Interviewer: The target is a transcriptional regulator from Actinomycetes, with this sequence: MRAGGAPVKERTRDTARDTARSPETLSPELLQEAAGRFGMLAATMRLHMVWVLAQGEQDVSSLAERVGGTVPAVSQHLAKLKLAGLVRSRREGRHQVYVVDDPHVAAIVAQMVAHLQGDPVEAAPVRGLGA

The starting minibinder is: SSSDARGRARLLRALRRFFGPRELPKSLEAALEAVRGKKREIREMPDLTPEERRWLMARADRLEAALEAEIRRQRAQ

A model of the two together, with the target as the first chain:
């Protein structure tokens, strides 16, 4: 009769695969939150505004100039973005200053823009052409 | 209990998404009042598309319900 058992590696591998399969389903609540946030960003003016704000805070007048909009239109878009939690404002003296204070929102927009501009991939070339 | 701790952690994440990390209300009751104020703002904002209004309101409704439940739970202790 064999005294040695099968290596533990196979049982560990099976357990890891079971665990990986279990966490792959996203909750409907999370999907609704993510999809709604992308929907709020799917307007070209709002996307442009968030991209500018991700690089530095702006008041309404400066933001309107940078995105090529009117102050009333930019103010309306800012109100939508605030309700969605994508931007925040604070008072500095007599000015309202707007900021993207969630680094994940800033990163998502910056990465999409960088990708479409064709920023170089840092990865090194494939080592060796051997088979 | 551990389920209460997970529910509270989930509520805290929802609050941070809704208000932002620097402007969290000082109490659950203040948060509830602020959410109700945001619901009025959503209803009155003229330029929301129907889809935007539905999404924003659904978000606020879920957070309101979660806040109400947690307030009831704490008062029962």
């Amino acid at each position: 009769m064999r005294a040695g058992g099968a290596p533990v590696k196979e049982r560990t591998r099976d357990t890891a695969r079971d665990t990986a399969r279990s966490p792959e389903t996203l909750s409907p609540e999370l999907l609704q939150e993510a999809a709604g946030r992308f929907g709020m960003l799917a307007a070209t003016m709002r996307l442009h505004m968030v991209w500018v704000l991700a690089q530095g805070e702006q008041d309404v007048s400066s933001l309107a100039e940078r995105v090529g909009g009117t102050v009333p239109a930019v103010s309306q878009h800012l109100a939508k973005l605030k309700l969605a939690g994508l931007v925040r404002s604070r008072r500095e003296g007599r000015h309202q200053v707007y900021v993207v204070d969630d680094p994940h929102v800033a990163a998502i927009v910056a990465q999409m823009v960088a990708h479409l501009q064709g920023d170089p991939v840092e990865a090194a070339p494939v080592r060796g052409l051997g088979a | 209990s551990s389920s209460d701790a997970r529910g509270r952690a989930r509520l805290l994440r929802a609050l941070r998404r809704f208000f932002g990390p620097r402007e969290l209300p000082k109490s659950l009751e203040a948060a509830l009042e602020a959410v109700r104020g945001k619901k009025r703002e959503i209803r009155e904002m003229p330029d929301l598309t129907p889809e935007e209004r539905r999404w924003l309101m659904a978000r606020a409704d879920r957070l309101e319900a979660a806040l109400e439940a947690e307030i009831r739970r704490q008062r029962a202790q």

Designer: All structures and binding effects here are predictions rather than measurements, and they may be mistaken.

Interviewer: The first mutant changes the binder's proline 21 to serine and glutamate 23 to tyrosine. What happens?

Designer: In that loop, Pro21 grazes the target's Asp101, and Glu23 forms a salt bridge with its Arg88. The pair of mutations is computed to be favorable and becomes the baseline. Ser21 hydrogen-bonds to Asp101 through side chain and backbone, while Tyr23 finds no lasting partner. The new bonds may outweigh the lost bridge, though this mutant cannot separate the two effects.

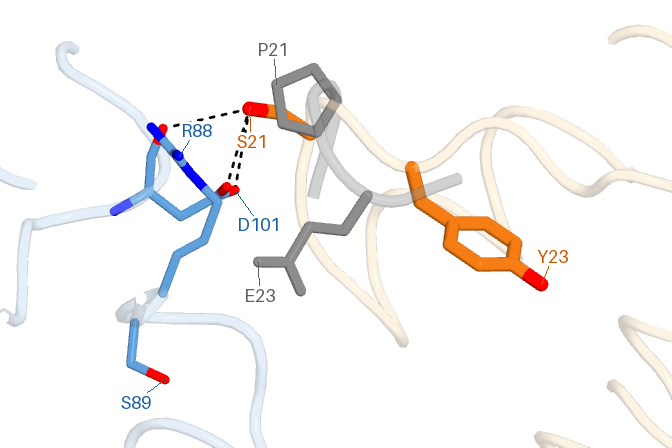
Proline 21 to serine and glutamate 23 to tyrosine, with old side chains gray, new ones orange, and target Arg88, Ser89 and Asp101 blue. These views use one predicted model apiece and draw its polar contacts as dashes; the text follows the consensus of the predictions, so the two can differ.

Interviewer: What about tryptophan 55 to histidine, in the binder's third helix?

Designer: Trp55 lies against target Glu33, Gly36, Arg37, Met40 and Ala84, and hydrogen-bonds to the Gln32 backbone. Histidine is computed to be strongly unfavorable. No reliable bound arrangement emerges, probably because the smaller ring cannot cover that broad patch.

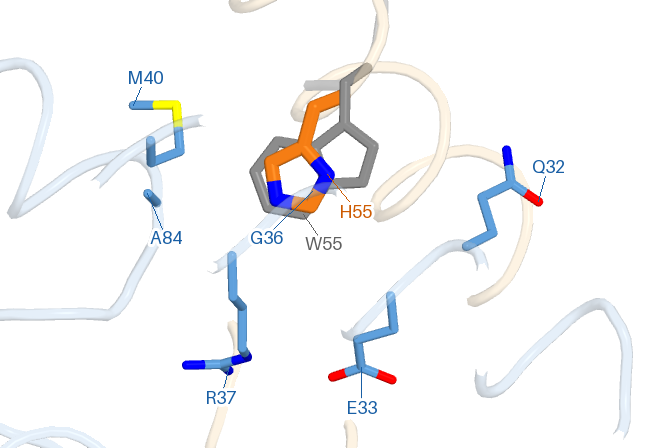
Tryptophan 55 to histidine, with target Gln32, Gly36, Arg37 and Met40.

Interviewer: And tryptophan 55 to glutamate, on the same patch?

Designer: That is computed to be unfavorable. Glu55 packs only against target Gly36. New contacts elsewhere, including a salt bridge from binder Arg17 to target Glu33, apparently cannot replace the large aromatic surface.

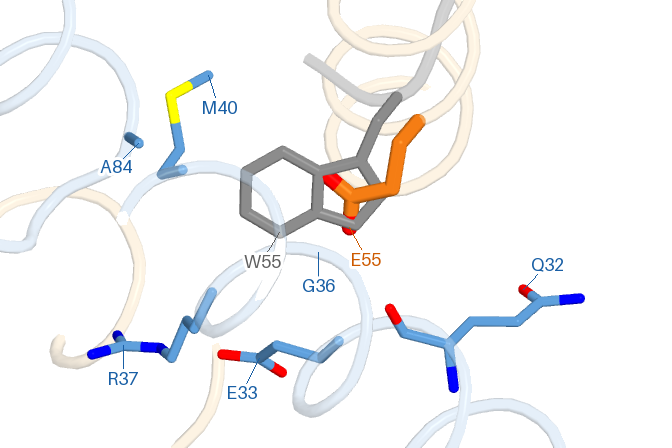
Tryptophan 55 to glutamate, with target Glu33, Gly36 and Met40.

Interviewer: Binder Ser21 hydrogen-bonds to target Asp101. How does serine 21 to lysine fare?

Designer: The mutation is computed to be unfavorable. Lysine rests against target Asp102 and gives up the Asp101 bonds. A short hydroxyl seems to suit this acidic spot better than a long, positive side chain.

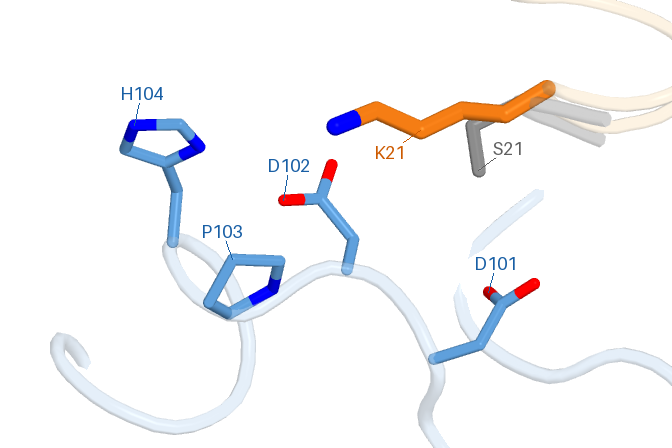
Serine 21 to lysine, with target Asp101 and Asp102.

Interviewer: Suppose we combine tryptophan 55 to glutamine with arginine 59 to histidine?

Designer: Trp55 covers the patch around target Gly36. One turn along, Arg59 forms a salt bridge with target Glu33 and bonds to the Ala84 backbone, despite the target's positive Arg37 nearby. Together the mutations are computed to be unfavorable. Gln55 only brushes Gly36, and His59 meets Glu33 without the bridge. Either loss could be responsible.

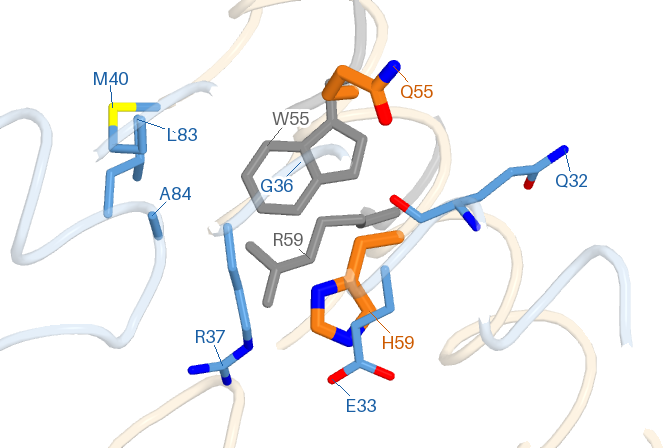
Tryptophan 55 to glutamine and arginine 59 to histidine, with target Glu33, Gly36 and Ala84.

Interviewer: How about lysine 38 to methionine with methionine 45 to leucine?

Designer: Lys38, in the binder's second helix, touches target Leu83, and Met45, in the following loop, touches both Ala79 and Leu83. This mutant is computed to be neutral, so the baseline stands. Met38 still reaches Leu83, but Leu45 keeps only Ala79. Binder Ser21 also loses its bonds to target Asp101, so the contacts do not readily explain the even result.

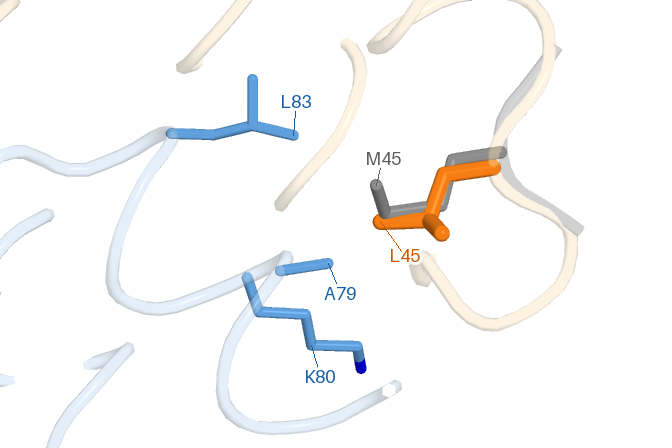
Methionine 45 to leucine, with target Ala79, Lys80 and Leu83.

Interviewer: With Met45 still against target Ala79 and Leu83, what does methionine 45 to phenylalanine do?

Designer: It is computed to be favorable and joins the baseline. Phe45 keeps both contacts and adds target Lys80, while binder Leu48 now reaches Leu83. The broad ring probably covers this nonpolar stretch of helix, including the lysine's hydrocarbon stem, more fully than methionine or leucine.

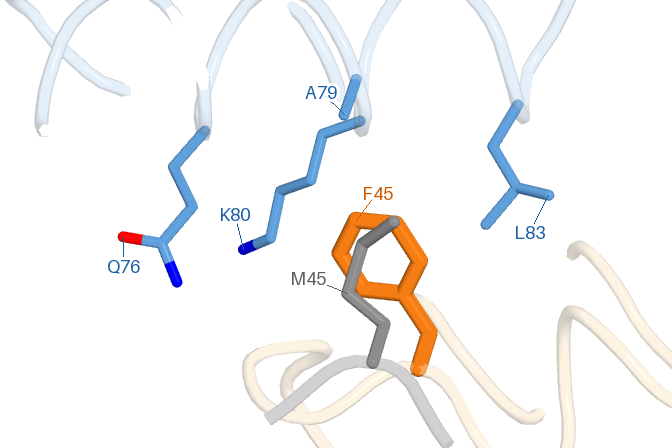
Methionine 45 to phenylalanine, with target Gln76, Ala79, Lys80 and Leu83.

Interviewer: What comes of alanine 58 to glutamate, in the third helix?

Designer: Ala58 has no persistent contact with the target. The change is computed to be neutral and is not kept. Glu58 finds no partner either, so its charge presumably matters little there.

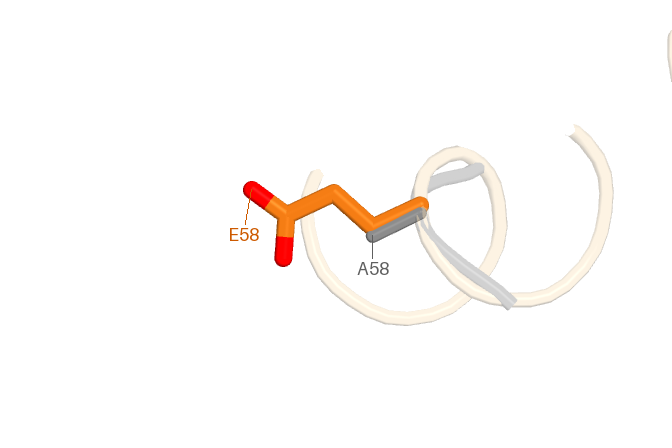
Alanine 58 to glutamate, with no target residue near enough to draw.

Interviewer: And leucine 48 to glutamate, in the loop before that helix?

Designer: Leu48 nestles against target Lys80 and Leu83. Replacing it this way is computed to be highly unfavorable, and the binder can no longer be placed with confidence. Burying a carboxylate likely costs more than attraction to Lys80 could repay.

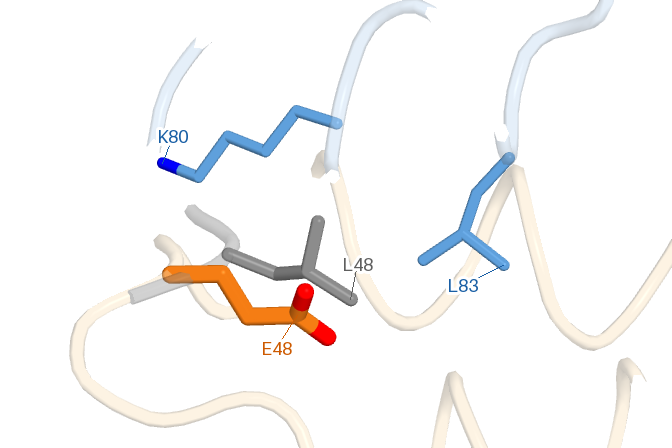
Leucine 48 to glutamate, with target Lys80 and Leu83.

Interviewer: In the binder's first helix, what about arginine 10 to lysine?

Designer: Arg10 has no steady partner on the target, and the swap is computed to make no real difference, so arginine stays. Lys10 has none either, although binder Glu52 gains packing against target Lys80. Conserving charge outside the contact surface probably disturbs little.

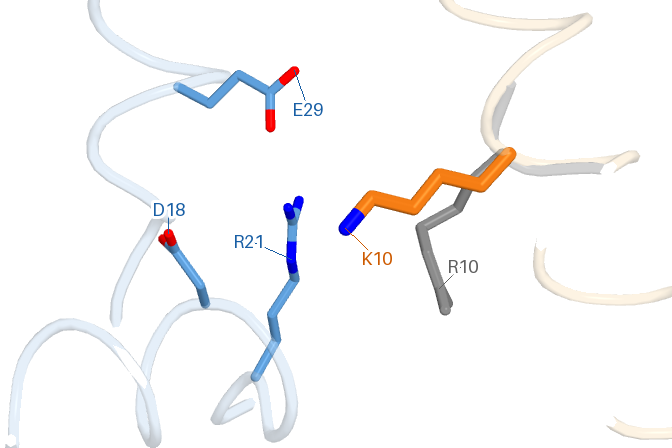
Arginine 10 to lysine, with target Asp18, Arg21 and Glu29.

Interviewer: How does phenylalanine 18 to serine fare, in the same helix?

Designer: Phe18 only skims target Leu83, Ala84 and Gly85. Serine is computed to be strongly favorable and is carried forward. It skims those residues and Lys82, while binder Lys38 stops packing against Leu83. These contacts do not explain the gain. Possibly, removing a bulky ring lets the neighboring residues settle better.

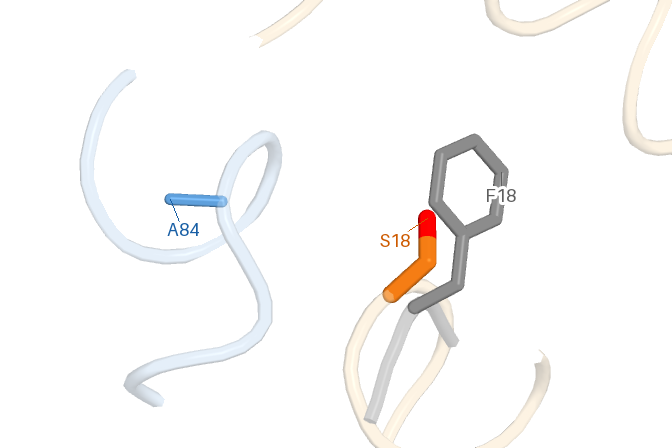
Phenylalanine 18 to serine, with target Ala84.

Interviewer: Binder Arg59 still pairs with target Glu33 and bonds to the Ala84 backbone. What follows from arginine 59 to isoleucine?

Designer: That mutant is computed to be very unfavorable. Ile59 touches Glu33 but makes neither polar interaction, and binder Trp55 loses its bond to target Gln32. New hydrogen bonds from binder Ser18 to target Glu33 and Arg37 seem unable to make up for arginine's charge and reach.

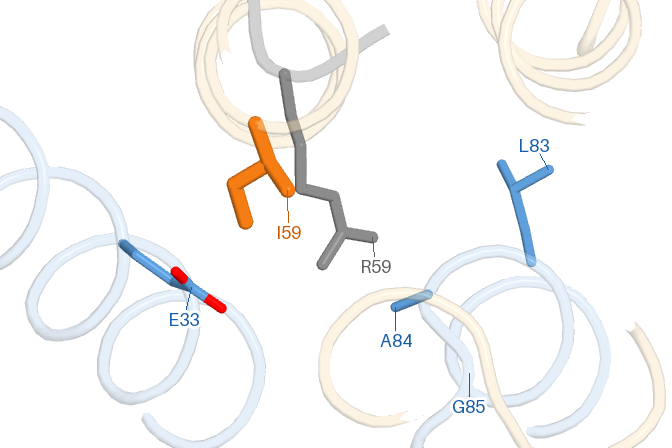
Arginine 59 to isoleucine, with target Glu33, Leu83 and Ala84.

Interviewer: And serine 21 to valine, where the serine bonds to target Asp101?

Designer: Valine is computed to be strongly unfavorable. It holds no stable contact, and neighboring binder Arg22 loses touch with target Arg88. A branched side chain without a hydroxyl may keep this loop from seating.

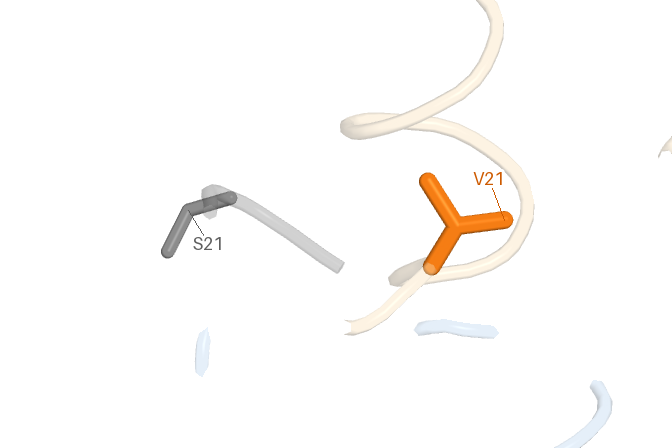
Serine 21 to valine, with the old binder overlaid on the new pose and no target residue near enough to draw.

Interviewer: What does alanine 14 to methionine do in the first helix?

Designer: Ala14 makes no sustained target contact. The effect is computed to be neutral, leaving the baseline unchanged. Met14 just reaches target Glu29, while binder Trp55 loses contact with target Ala84. So glancing a touch probably buries too little surface to help.

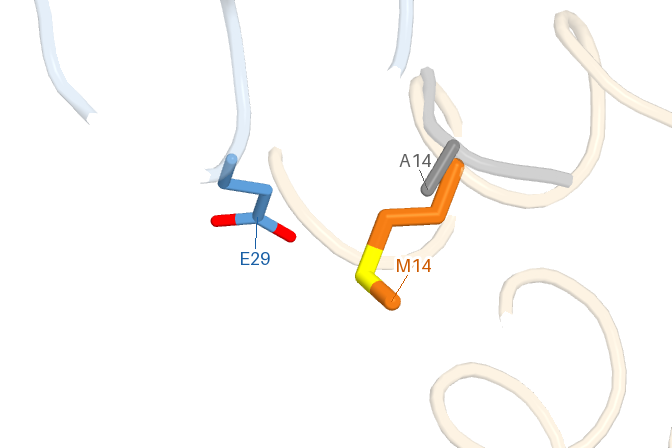
Alanine 14 to methionine, with target Glu29.

Interviewer: Returning to the residue linking target Glu33 and Ala84, what about arginine 59 to asparagine?

Designer: It is computed to be highly unfavorable. Asn59 scarcely reaches Glu33, and binder Trp55 loses its contacts with target Gln32 and Glu33. Binder Arg17 gains a salt bridge to Glu33 without rescuing the mutant. Polarity alone appears insufficient without length and positive charge.

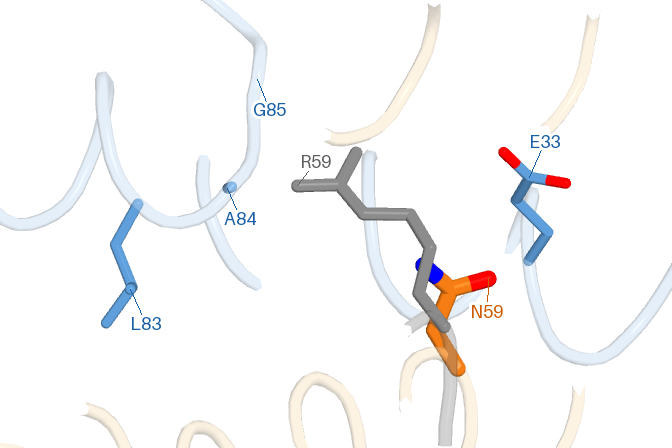
Arginine 59 to asparagine, with target Glu33, Leu83 and Ala84.

Interviewer: Serine 21 to proline restores the starting residue opposite target Asp101. What happens?

Designer: The reversal is computed to be unfavorable. Proline lies against target Asp101 and Asp102 but has neither a hydroxyl nor a backbone NH to donate a hydrogen bond. Since binder Tyr23 remains, this suggests that serine helps in its own right.

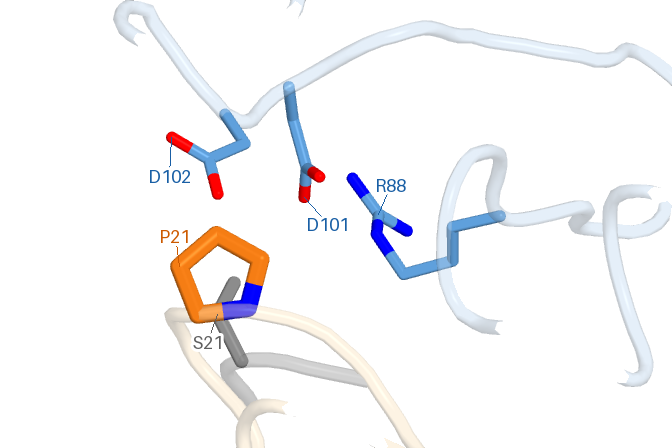
Serine 21 to proline, with target Arg88, Asp101 and Asp102.

Interviewer: And arginine 17 to lysine, in the first helix?

Designer: Arg17 leans on target Glu33, and its backbone hydrogen-bonds to target Arg37. Lysine is computed to be about equivalent and is not adopted. Both contacts survive, plausibly because neither requires arginine's particular tip.

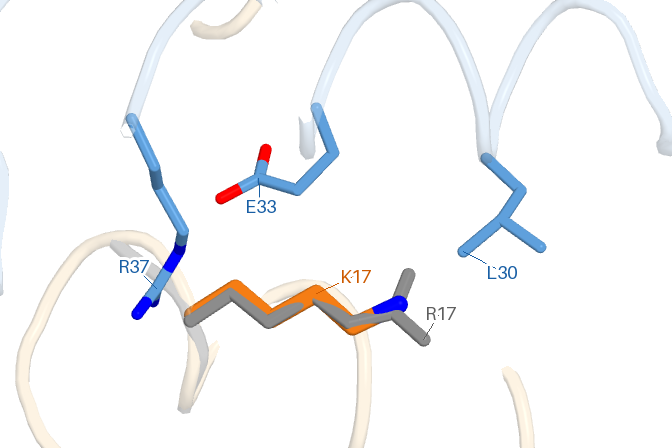
Arginine 17 to lysine, with target Leu30, Glu33 and Arg37.

Interviewer: What about glutamate 52 to arginine together with arginine 59 to glutamine?

Designer: Glu52, in the third helix, touches target Met40 and forms salt bridges with Arg46 and Lys80, while binder Arg59 holds target Glu33 and Ala84. The combination is computed to be strongly unfavorable and yields no dependable complex. Arg52 would face positive charges and Gln59 cannot form a salt bridge, so either or both may be responsible.

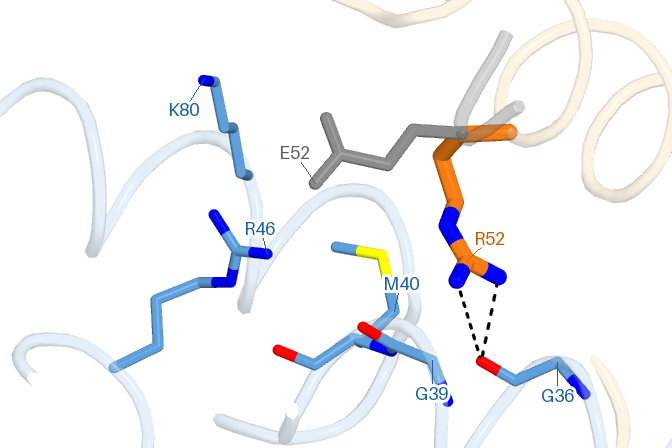
Glutamate 52 to arginine, with target Met40, Arg46 and Lys80.

Interviewer: Which design comes out best overall?

Designer: The one carrying phenylalanine 18 to serine, proline 21 to serine, glutamate 23 to tyrosine and methionine 45 to phenylalanine. It is computed to be far more favorable than the start, with a confidently predicted interface.

Its sequence is: SSSDARGRARLLRALRRSFGSRYLPKSLEAALEAVRGKKREIREFPDLTPEERRWLMARADRLEAALEAEIRRQRAQ

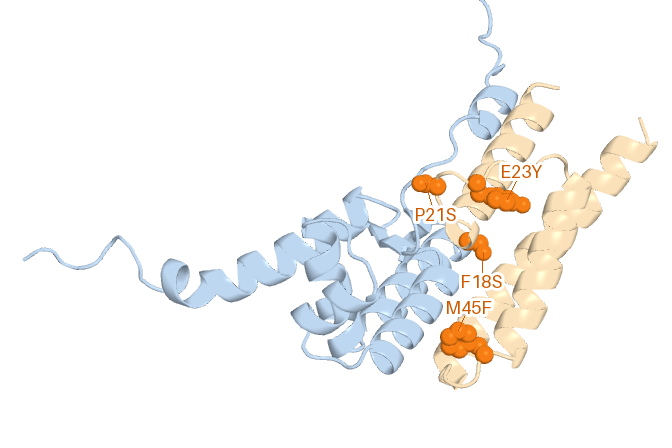
The final complex, with the target pale blue, the binder pale orange and side chains that differ from the start as orange spheres.

Interviewer: So what does this target want from a binder?

Designer: The predictions favor a nonpolar center with two aromatic residues: Trp55 over target Gly36 and Met40, and Phe45 over target Ala79, Lys80 and Leu83. Binder Leu48 supports that center, and Ile42 and Leu56 also pack there, though neither is varied.

Around it, they favor well-placed polar groups: a long, positive Arg59 reaching target Glu33 and the Ala84 backbone, and a small, hydrogen-bonding Ser21 beside target Asp101. Acidic Glu52 complements target Arg46 and Lys80, although its contribution is never isolated. At binder position 18, serine is much preferred to phenylalanine, while the mutations at 10, 14, 17 and 58 matter little.

They argue against shrinking the binder's Trp55, putting an acid at 48, shortening and neutralizing Arg59, or exchanging Ser21 for lysine, valine or proline.